Client: My target is a nuclear transport factor 2 family protein from an Acidobacteriota bacterium, and my binder is an antibody Fv.

Target sequence: MDSTVAALYDVISGPAGKRDWDRFRSLFIPGARLIPTGPRPTGEVGSRVLTIEDYVQRAGAAFEKQGFFEREASRRLERFGNIAHIFSTYESRHAKDDAKPFQRGINSIQLMNDGKRWWVVTIFWQGEDEKNPLPAEYLRTRN

Starting design: VH: QVQLQQSGAELVRPGTSVKVSCKASGYTFTSHYIEWIKQRPGQGLEWIGVIDPDDGKANYNEKFRVKATLTADKSSSTAYMQLSSLTSDDSAVYFCARDYPDYWGQGTLVTVSA VL: DIVMTQAAPSVPVTPGESVSISCRSSKSVMFFDFGNYGFWFLQRPGQSPQVLIYRAPNPASGVPDRFSGSGSGTAFTLRISRVEAEDVGVYYCMQQFMYPYTFGSGTRLEIK

Here is the predicted structure of the unmutated complex.
């Protein structure tokens, strides 16, 4: 499970350019969903349910224009048998060594184990904003 | 109550250095970024840089990379900006501010005169 | 560097009127569908700046409802309905998408 989540963050991270999208696709079950959520420009909260290919197209275009590095700052895990849920705190930077991320938020990651490995089922996420500051327990790294 | 209290006005000579302090209170100092902004008299705002007080990592506007050095002291919850090799162009009000910035210090007037 | 342009250095207004202040960025400051990194600040005479709109269109805490922000990745508008005397000051737009972070030159709101 740790290697699956680490690969998820690693594969989207890099300088401006094309990512290894075959590696990205290999992390998900067929029919997986990627669901950004947040206030729209008009102010109301909404979600967009993306397929893997929708995400590849949208994020890929952005990553070719500018560097994007995302890392996990902390996580909270719940597991039962072959299913797991992670609230994974993410930080996104344009250069790996930037002092300040340009965004932070929570990836709600659902995973399943088929007996051989863990697969991503859904990533449902929202960015931090003034109305939704990250609570201190989600910012924790080990001391 | 979130507060950023800056050190007092400085009157200094050309070629010297000055260090401005920014003491934070009312929040966890290492969980938020500190930005530094310059405003010359009657002029607009200019971003100097940002520091992460947790690890001391900073990014600078290239214009200020040689001029300014940002540091932070976790034990005193205080951020610092040192300005070196001062000239009259460095005469300005300097603000520290948190994150977006959502909270601003009161400003520190630095006057460089012979 | 992303240049933030406020074409109007000042805008005269009569109290009670509505006004819009514009800002344009030289590059998009929008990431994905939800990542707008444009900001608005007010600096009243003799005071530190205060945030009005963060990551447009989100109003900052405690900002009156008569202030609203809108915009795309390159064009931003701050609207002030029913201008009050306390709204006098200089309004700055800012981007925090890309280092160095940059401000517009400011637009002074003046009572006629």
């Amino acid at each position: 499970m740790d290697s699956t989540v680490a690969a998820l963050y690693d594969v989207i991270s890099g300088p401006a350019g094309k990512r290894d999208w075959d590696r990205f696709r290999s992390l998900f079950i067929p029919g997986a969903r990627l669901i950004p959520t947040g206030p729209r420009p008009t102010g109301e909260v909404g979600s967009r349910v993306l397929t893997i290919e929708d995400y590849v197209q949208r994020a890929g275009a952005a990553f070719e224009k500018q560097g994007f590095f995302e890392r996990e700052a902390s996580r909270r895990l719940e597991r039962f048998g072959n299913i797991a849920h992670i609230f994974s705190t993410y930080e996104s930077r344009h250069a790996k060594d930037d002092a300040k991320p340009f965004q932070r938020g929570i990836n709600s990651i659902q995973l399943m184990n088929d007996g051989k490995r863990w697969w991503v089922v859904t990533i449902f996420w929202q960015g931090e904003d003034e109305k939704n500051p990250l609570p201190a327990e989600y910012l924790r790294t080990r001391n | 109550q979130v507060q950023l209290q800056q050190s007092g006005a400085e009157l200094v000579r050309p070629g010297t250095s000055v260090k401005v302090s920014c003491k934070a209170s009312g929040y966890t100092f290492t969980s938020h970024y500190i930005e530094w902004i310059k405003q010359r008299p009657g002029q607009g705002l200019e971003w100097i840089g940002v520091i992460d007080p947790d690890d001391g990592k900073a990014n600078y506007n290239e214009k200020f990379r040689v001029k300014a050095t940002l540091t932070a002291d976790k034990s005193s919850s205080t951020a610092y900006m040192q300005l070196s090799s001062l000239t009259s162009d460095d005469s300005a009000v300097y603000f520290c501010a948190r994150d977006y910035p959502d909270y601003w210090g009161q400003g520190t007037l630095v006057t460089v005169s012979a | 560097d992303i240049v933030m342009t406020q074409a109007a250095p000042s805008v005269p207004v009569t109290p009670g009127e509505s006004v819009s202040i514009s800002c344009r960025s030289s590059k998009s400051v929008m990431f994905f569908d939800f990542g707008n990194y444009g900001f608005w600040f007010l600096q009243r005479p003799g005071q530190s700046p205060q945030v009005l709109i963060y990551r447009a269109p989100n109003p900052a805490s405690g900002v009156p409802d008569r202030f609203s922000g809108s915009g795309s990745g390159t064009a931003f508008t701050l609207r002030i309905s029913r201008v009050e005397a306390e709204d006098v000051g200089v309004y700055y737009c800012m981007q925090q998408f890309m280092y160095p972070y940059t401000f517009g030159s400011g637009t002074r709101l003046e009572i006629k």

How does the antibody sit?

Consultant: The structures and outcomes here all come from computation, not experiment. Numbering runs sequentially along each chain.

The heavy chain gathers around the target loop spanning Ala99 to Pro101. Target Lys100 forms a salt bridge with heavy-chain Glu35 and lies against heavy-chain Tyr33 and Val50. Light-chain CDR-L1 spreads aromatic rings over the target's helices and strands, CDR-L2 reaches target Pro41 and the loop around Glu130, and CDR-L3 meets target His94 and Asp98.

Client: Is heavy-chain Asp54Lys expected to enhance or reduce affinity?

Consultant: Neither is expected. This CDR-H2 position makes no steady target contact with either side chain, which probably explains why reversing its charge matters so little. The starting design remains the running best.

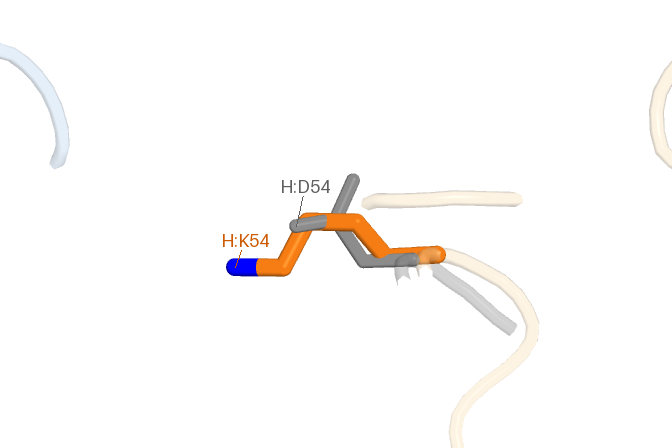
Heavy-chain Asp54Lys has no target residue near enough to draw; close-ups show the old side chain in gray, the new in orange and target residues in blue. Each close-up shows one of several predicted models, with close polar atoms joined by dashes; a bond that most other predictions lack is treated as absent in the text.

Client: Would you keep the light-chain Phe34Ser variant or drop it?

Consultant: Keep it as the running best; predicted binding improves. In CDR-L1, the phenylalanine rests on target Pro36, Gly38 and Pro39. Serine gives that up and hydrogen-bonds to target Gln103, while light-chain Phe32 shifts its contacts from target Leu50 to Ala62. A small polar group may let the loop settle better than a bulky ring does.

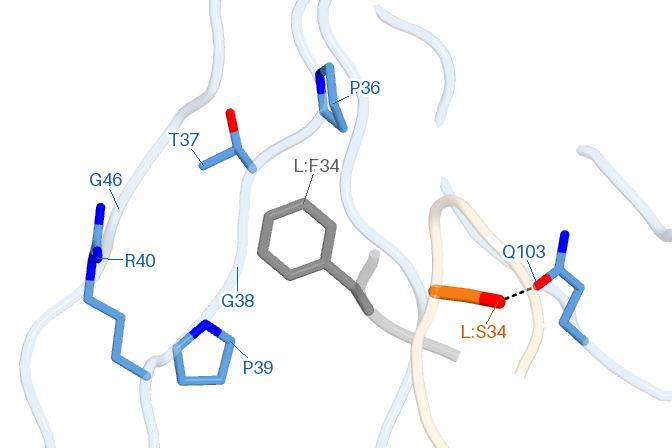
Light-chain Phe34Ser, with the target stretch from Pro36 to Arg40, Gly46 and Gln103.

Client: Does heavy-chain Val50Gln sacrifice binding strength?

Consultant: Yes, predicted strength falls sharply, so it is dropped. This CDR-H2 valine packs against target Lys100, and with glutamine the antibody has no reliable placement. Perhaps a longer, polar side chain crowds the lysine, though that is hard to judge without a dependable structure.

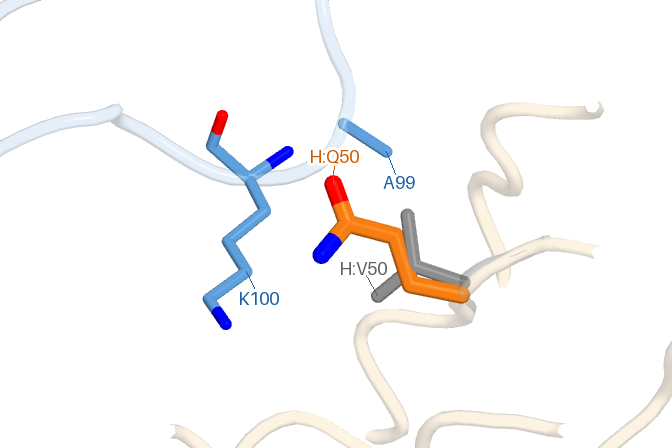
Heavy-chain Val50Gln, laid onto the earlier design's pose beside target Ala99 and Lys100.

Client: Does binding survive heavy-chain Asp54Ala intact?

Consultant: Yes, it is predicted to hold, and the running best stays. In the current design, the aspartate touches target Arg142 and forms a salt bridge with it. Alanine loses that at no evident cost, suggesting that this pairing near the target's end contributes little.

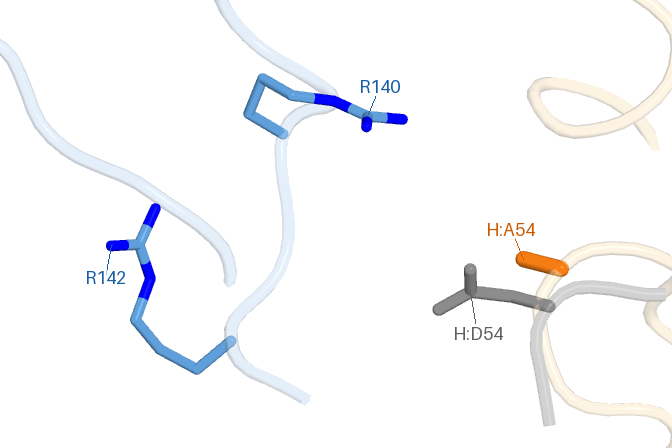
Heavy-chain Asp54Ala, with target Arg140 and Arg142.

Client: Consider light-chain Arg55Ser. Does it raise, lower or preserve binding?

Consultant: It lowers predicted binding greatly and is discarded. The CDR-L2 arginine hydrogen-bonds to the backbone of target Glu128, whereas the serine variant cannot be positioned with confidence. Arginine's reach and positive charge plausibly suit this acidic loop, and serine offers neither.

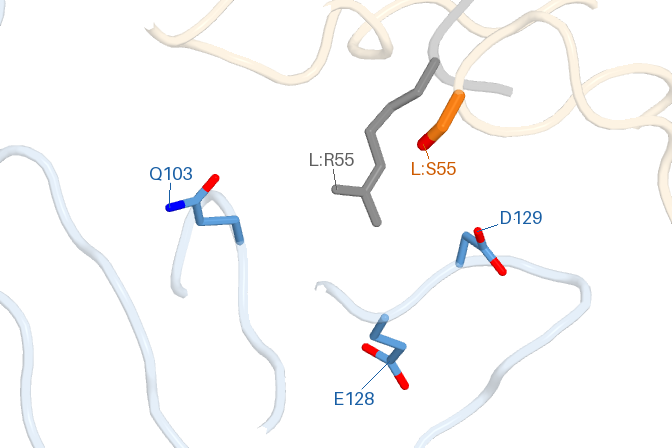
Light-chain Arg55Ser, with target Gln103, Glu128 and Asp129.

Client: Tell me plainly whether light-chain Tyr37Leu helps or harms.

Consultant: It harms predicted binding, so the tyrosine stays. Its ring, in CDR-L1, lies against target Phe102 and Gln103, and it hydrogen-bonds to that glutamine. Leucine keeps no stable contact. Light-chain Arg55 picks up interactions with those target residues, but apparently cannot replace a side chain that is both aromatic and polar.

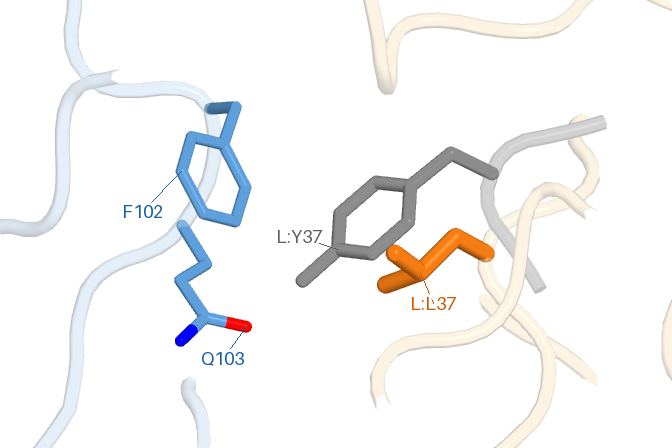
Light-chain Tyr37Leu, with target Phe102 and Gln103.

Client: Is heavy-chain Thr30Val expected to strengthen or weaken binding?

Consultant: Neither, and it is not carried forward. Threonine and valine are similar in size, and neither engages the target consistently from this CDR-H1 position. Heavy-chain Asp54 loses its packing on target Arg142, again without apparent consequence.

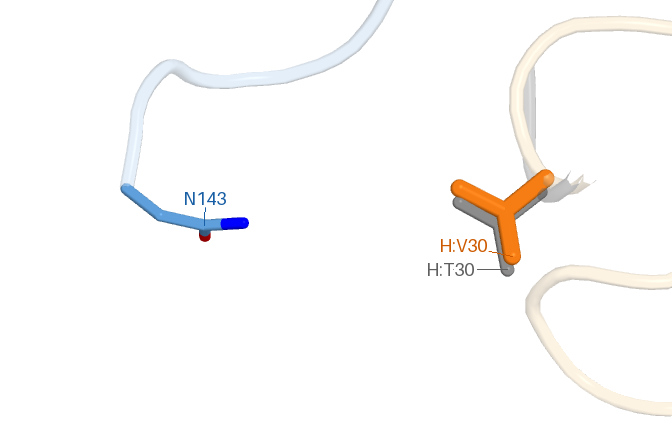
Heavy-chain Thr30Val, with target Asn143.

Client: Would you keep or drop heavy-chain Ser31Thr together with light-chain Tyr54Trp?

Consultant: Either way; predicted binding hardly shifts, so the running best stands. The CDR-H1 serine only grazes target Arg104 and Leu139, while threonine packs on the leucine and hydrogen-bonds to the arginine through its own backbone. At the light-chain framework position, the ring's contacts move from target Asp129, Glu130 and Lys131 to Glu128, Asp129 and Glu130. Heavy-chain Asp99 also loses its backbone hydrogen bond to target Lys100. Gains and losses may cancel, but the mutations cannot be judged separately.

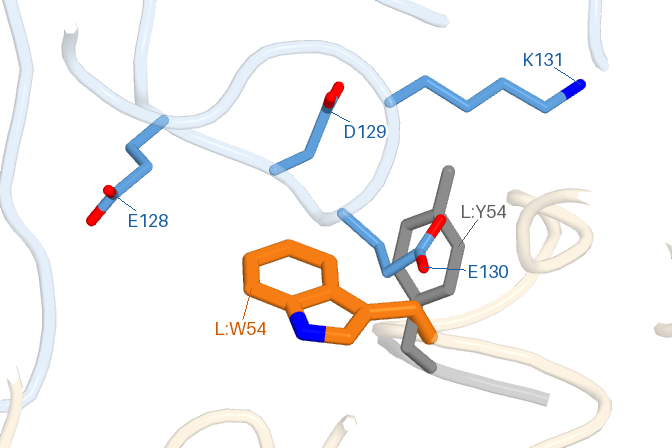
Light-chain Tyr54Trp, with target Glu128, Asp129, Glu130 and Lys131.

Client: Does light-chain Tyr99Lys cost binding strength?

Consultant: Yes, the prediction is weaker, and it is set aside. The CDR-L3 tyrosine lies against target Asp98 and hydrogen-bonds to the backbone of target Lys100. Lysine still touches the aspartate and adds a salt bridge, but lacks the ring and that hydrogen bond. Charge pairs often repay little of the cost of shedding water, which may apply here.

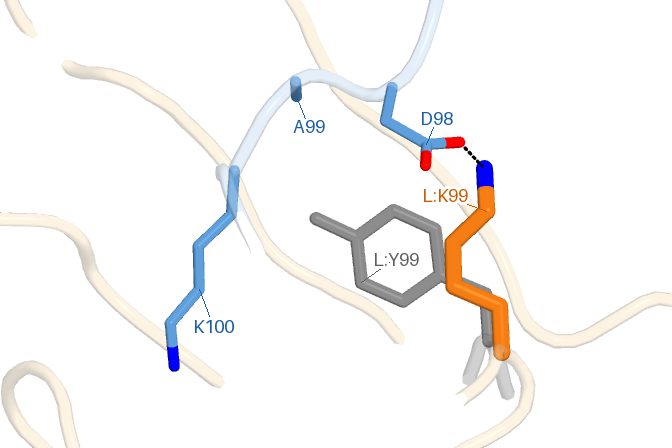
Light-chain Tyr99Lys, with target Asp98, Ala99 and Lys100.

Client: Does binding come through light-chain Asn58Phe intact?

Consultant: Yes, and it is predicted to improve, making this the running best. The CDR-L2 asparagine has no lasting target contact, but phenylalanine packs against target Pro39, Arg40 and Pro41. Proline rings make good partners for an aromatic face, so the gain probably comes from covering this patch.

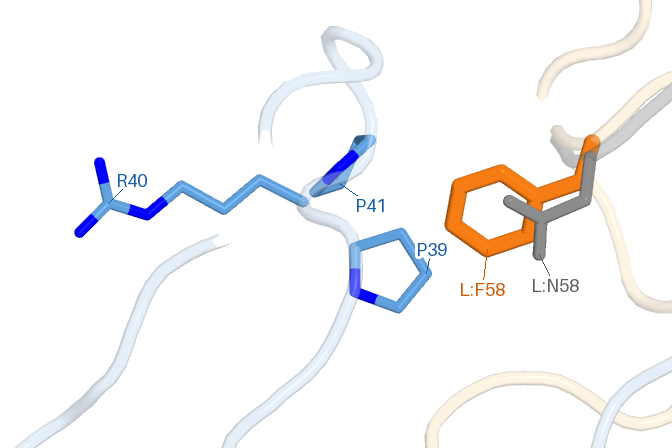
Light-chain Asn58Phe, with target Pro39, Arg40 and Pro41.

Client: Consider heavy-chain Glu35Gly. Does binding rise, fall or hold?

Consultant: It falls steeply in the prediction, so the glutamate is retained. Glycine at this CDR-H1 position removes the salt bridge to target Lys100 and offers no contact in return. The lysine is probably left enclosed by antibody residues without its neutralizing partner.

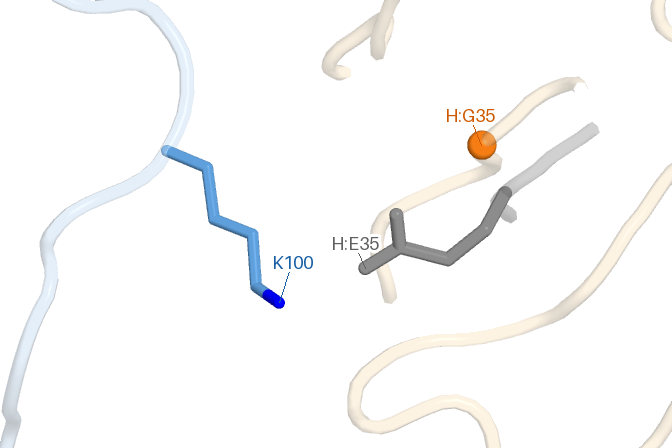
Heavy-chain Glu35Gly, with target Lys100.

Client: Plainly, does light-chain Phe97Trp help or harm?

Consultant: It helps predicted binding and becomes the running best. Both CDR-L3 residues pack on target His94 and Phe102 and hydrogen-bond to the histidine through their backbone. Elsewhere, light-chain Asp33 now meets target Trp125, and the heavy-chain Ser31 backbone bonds to target Arg104. The larger ring may fit more snugly, but its unchanged partners don't explain the gain.

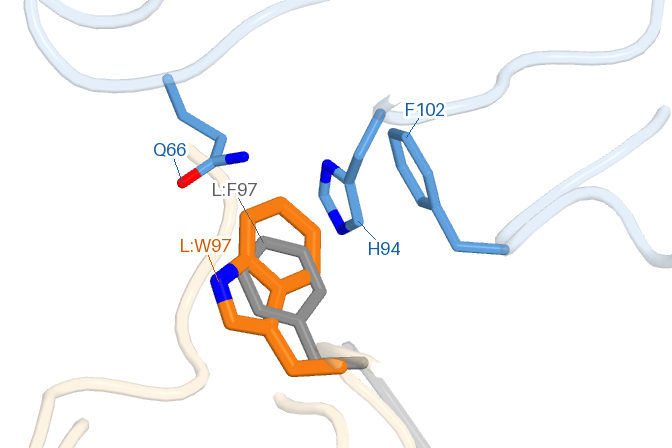
Light-chain Phe97Trp, with target Gln66, His94 and Phe102.

Client: Are light-chain Pro57Ala and Tyr99Phe together expected to enhance or reduce affinity?

Consultant: They are expected to enhance it, and both join the running best. Alanine in CDR-L2 touches target Pro41, as the proline does. Phenylalanine in CDR-L3 stays against target Asp98 but, lacking a hydroxyl, loses the bond to the target Lys100 backbone. These contacts don't account for the improvement, and neither mutation can take the credit alone. Given the lysine trial, the ring at light-chain position 99 seems to matter more than the hydrogen bond.

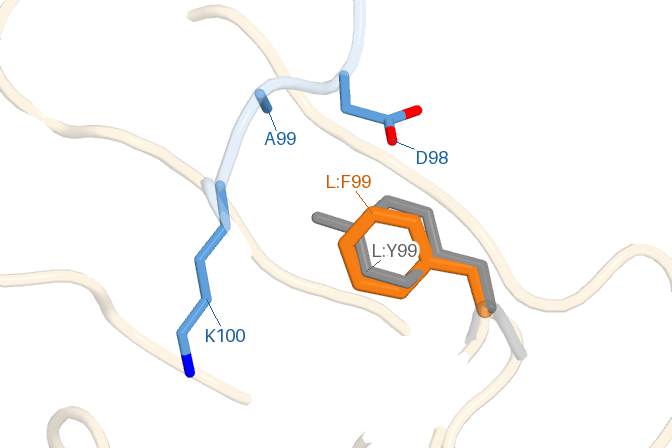
Light-chain Tyr99Phe, with target Asp98, Ala99 and Lys100.

Client: Would you keep or drop light-chain Pro59Arg?

Consultant: Either way; computed binding is about level, so the running best is unchanged. The CDR-L2 proline just brushes target Lys131. Arginine hydrogen-bonds to that lysine, but through its own backbone, so its long charged side chain seems to add little.

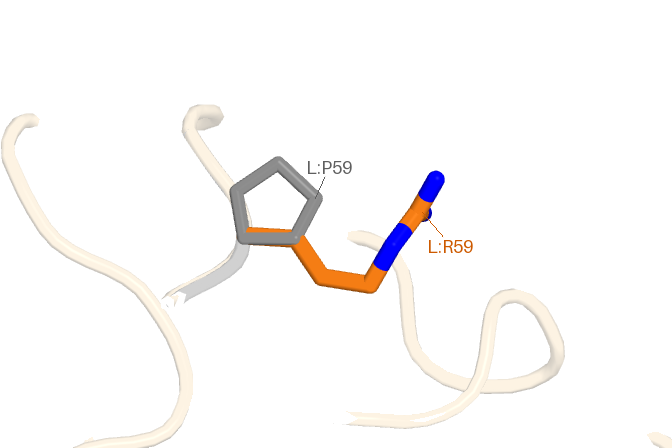
Light-chain Pro59Arg, with no target residue close enough to be drawn.

Client: Does heavy-chain Asp54Lys combined with light-chain Met98Val sacrifice strength?

Consultant: No, predicted strength is preserved, though the pair is not adopted. Heavy-chain position 54 has no regular target contact before or after. In CDR-L3, methionine touches target Gln66, while the shorter valine touches target His94, apparently an even trade.

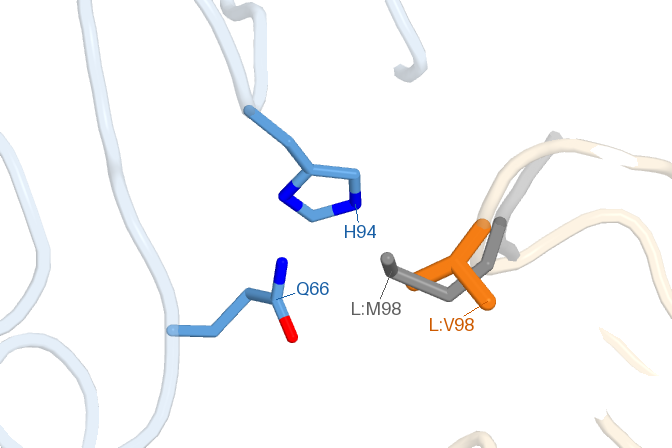
Light-chain Met98Val, with target Gln66 and His94.

Client: Which design comes out best overall?

Consultant: The one carrying light-chain Phe34Ser, Pro57Ala, Asn58Phe, Phe97Trp and Tyr99Phe, with the heavy chain unchanged. Its interface is modelled with confidence, and its predicted binding is far better than the starting design's.

Final design: VH: QVQLQQSGAELVRPGTSVKVSCKASGYTFTSHYIEWIKQRPGQGLEWIGVIDPDDGKANYNEKFRVKATLTADKSSSTAYMQLSSLTSDDSAVYFCARDYPDYWGQGTLVTVSA VL: DIVMTQAAPSVPVTPGESVSISCRSSKSVMFFDSGNYGFWFLQRPGQSPQVLIYRAAFPASGVPDRFSGSGSGTAFTLRISRVEAEDVGVYYCMQQWMFPYTFGSGTRLEIK

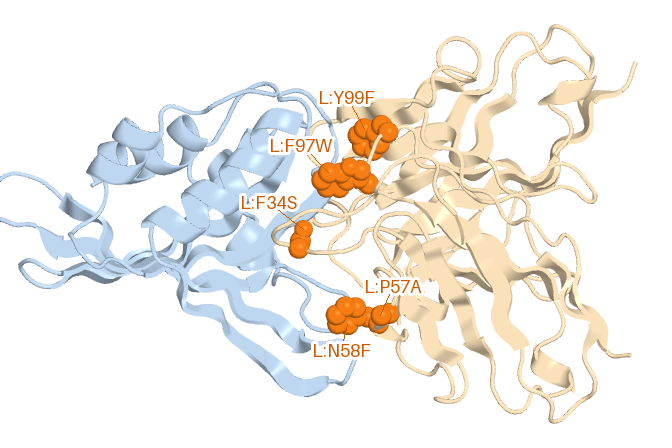
The whole final complex, with the target in pale blue, the binder in pale orange and side chains that differ from the start as orange spheres.

Client: What does this target want from a binder?

Consultant: The predictions favor holding target Lys100 with an acid at heavy-chain 35 and a compact hydrophobic residue at heavy-chain 50. They favor light-chain Arg55 near the target's acidic loop, and light-chain Tyr37 with a small polar residue at light-chain 34, both hydrogen-bonding to target Gln103.

Aromatic rings are favored at light-chain 58 over the target's Pro39 to Pro41 patch, at light-chain 97 against target His94 and Phe102, and at light-chain 99 against target Asp98. Light-chain Phe31 and Phe32 also pack on the target throughout, though no trial tests them.

Heavy-chain 30 and 54 and light-chain 59 appear tolerant, with little to gain from the substitutions tried. The predictions argue against removing or crowding the partners of target Lys100, shortening light-chain Arg55, replacing light-chain Tyr37 with leucine, or trading the ring at light-chain 99 for a salt bridge.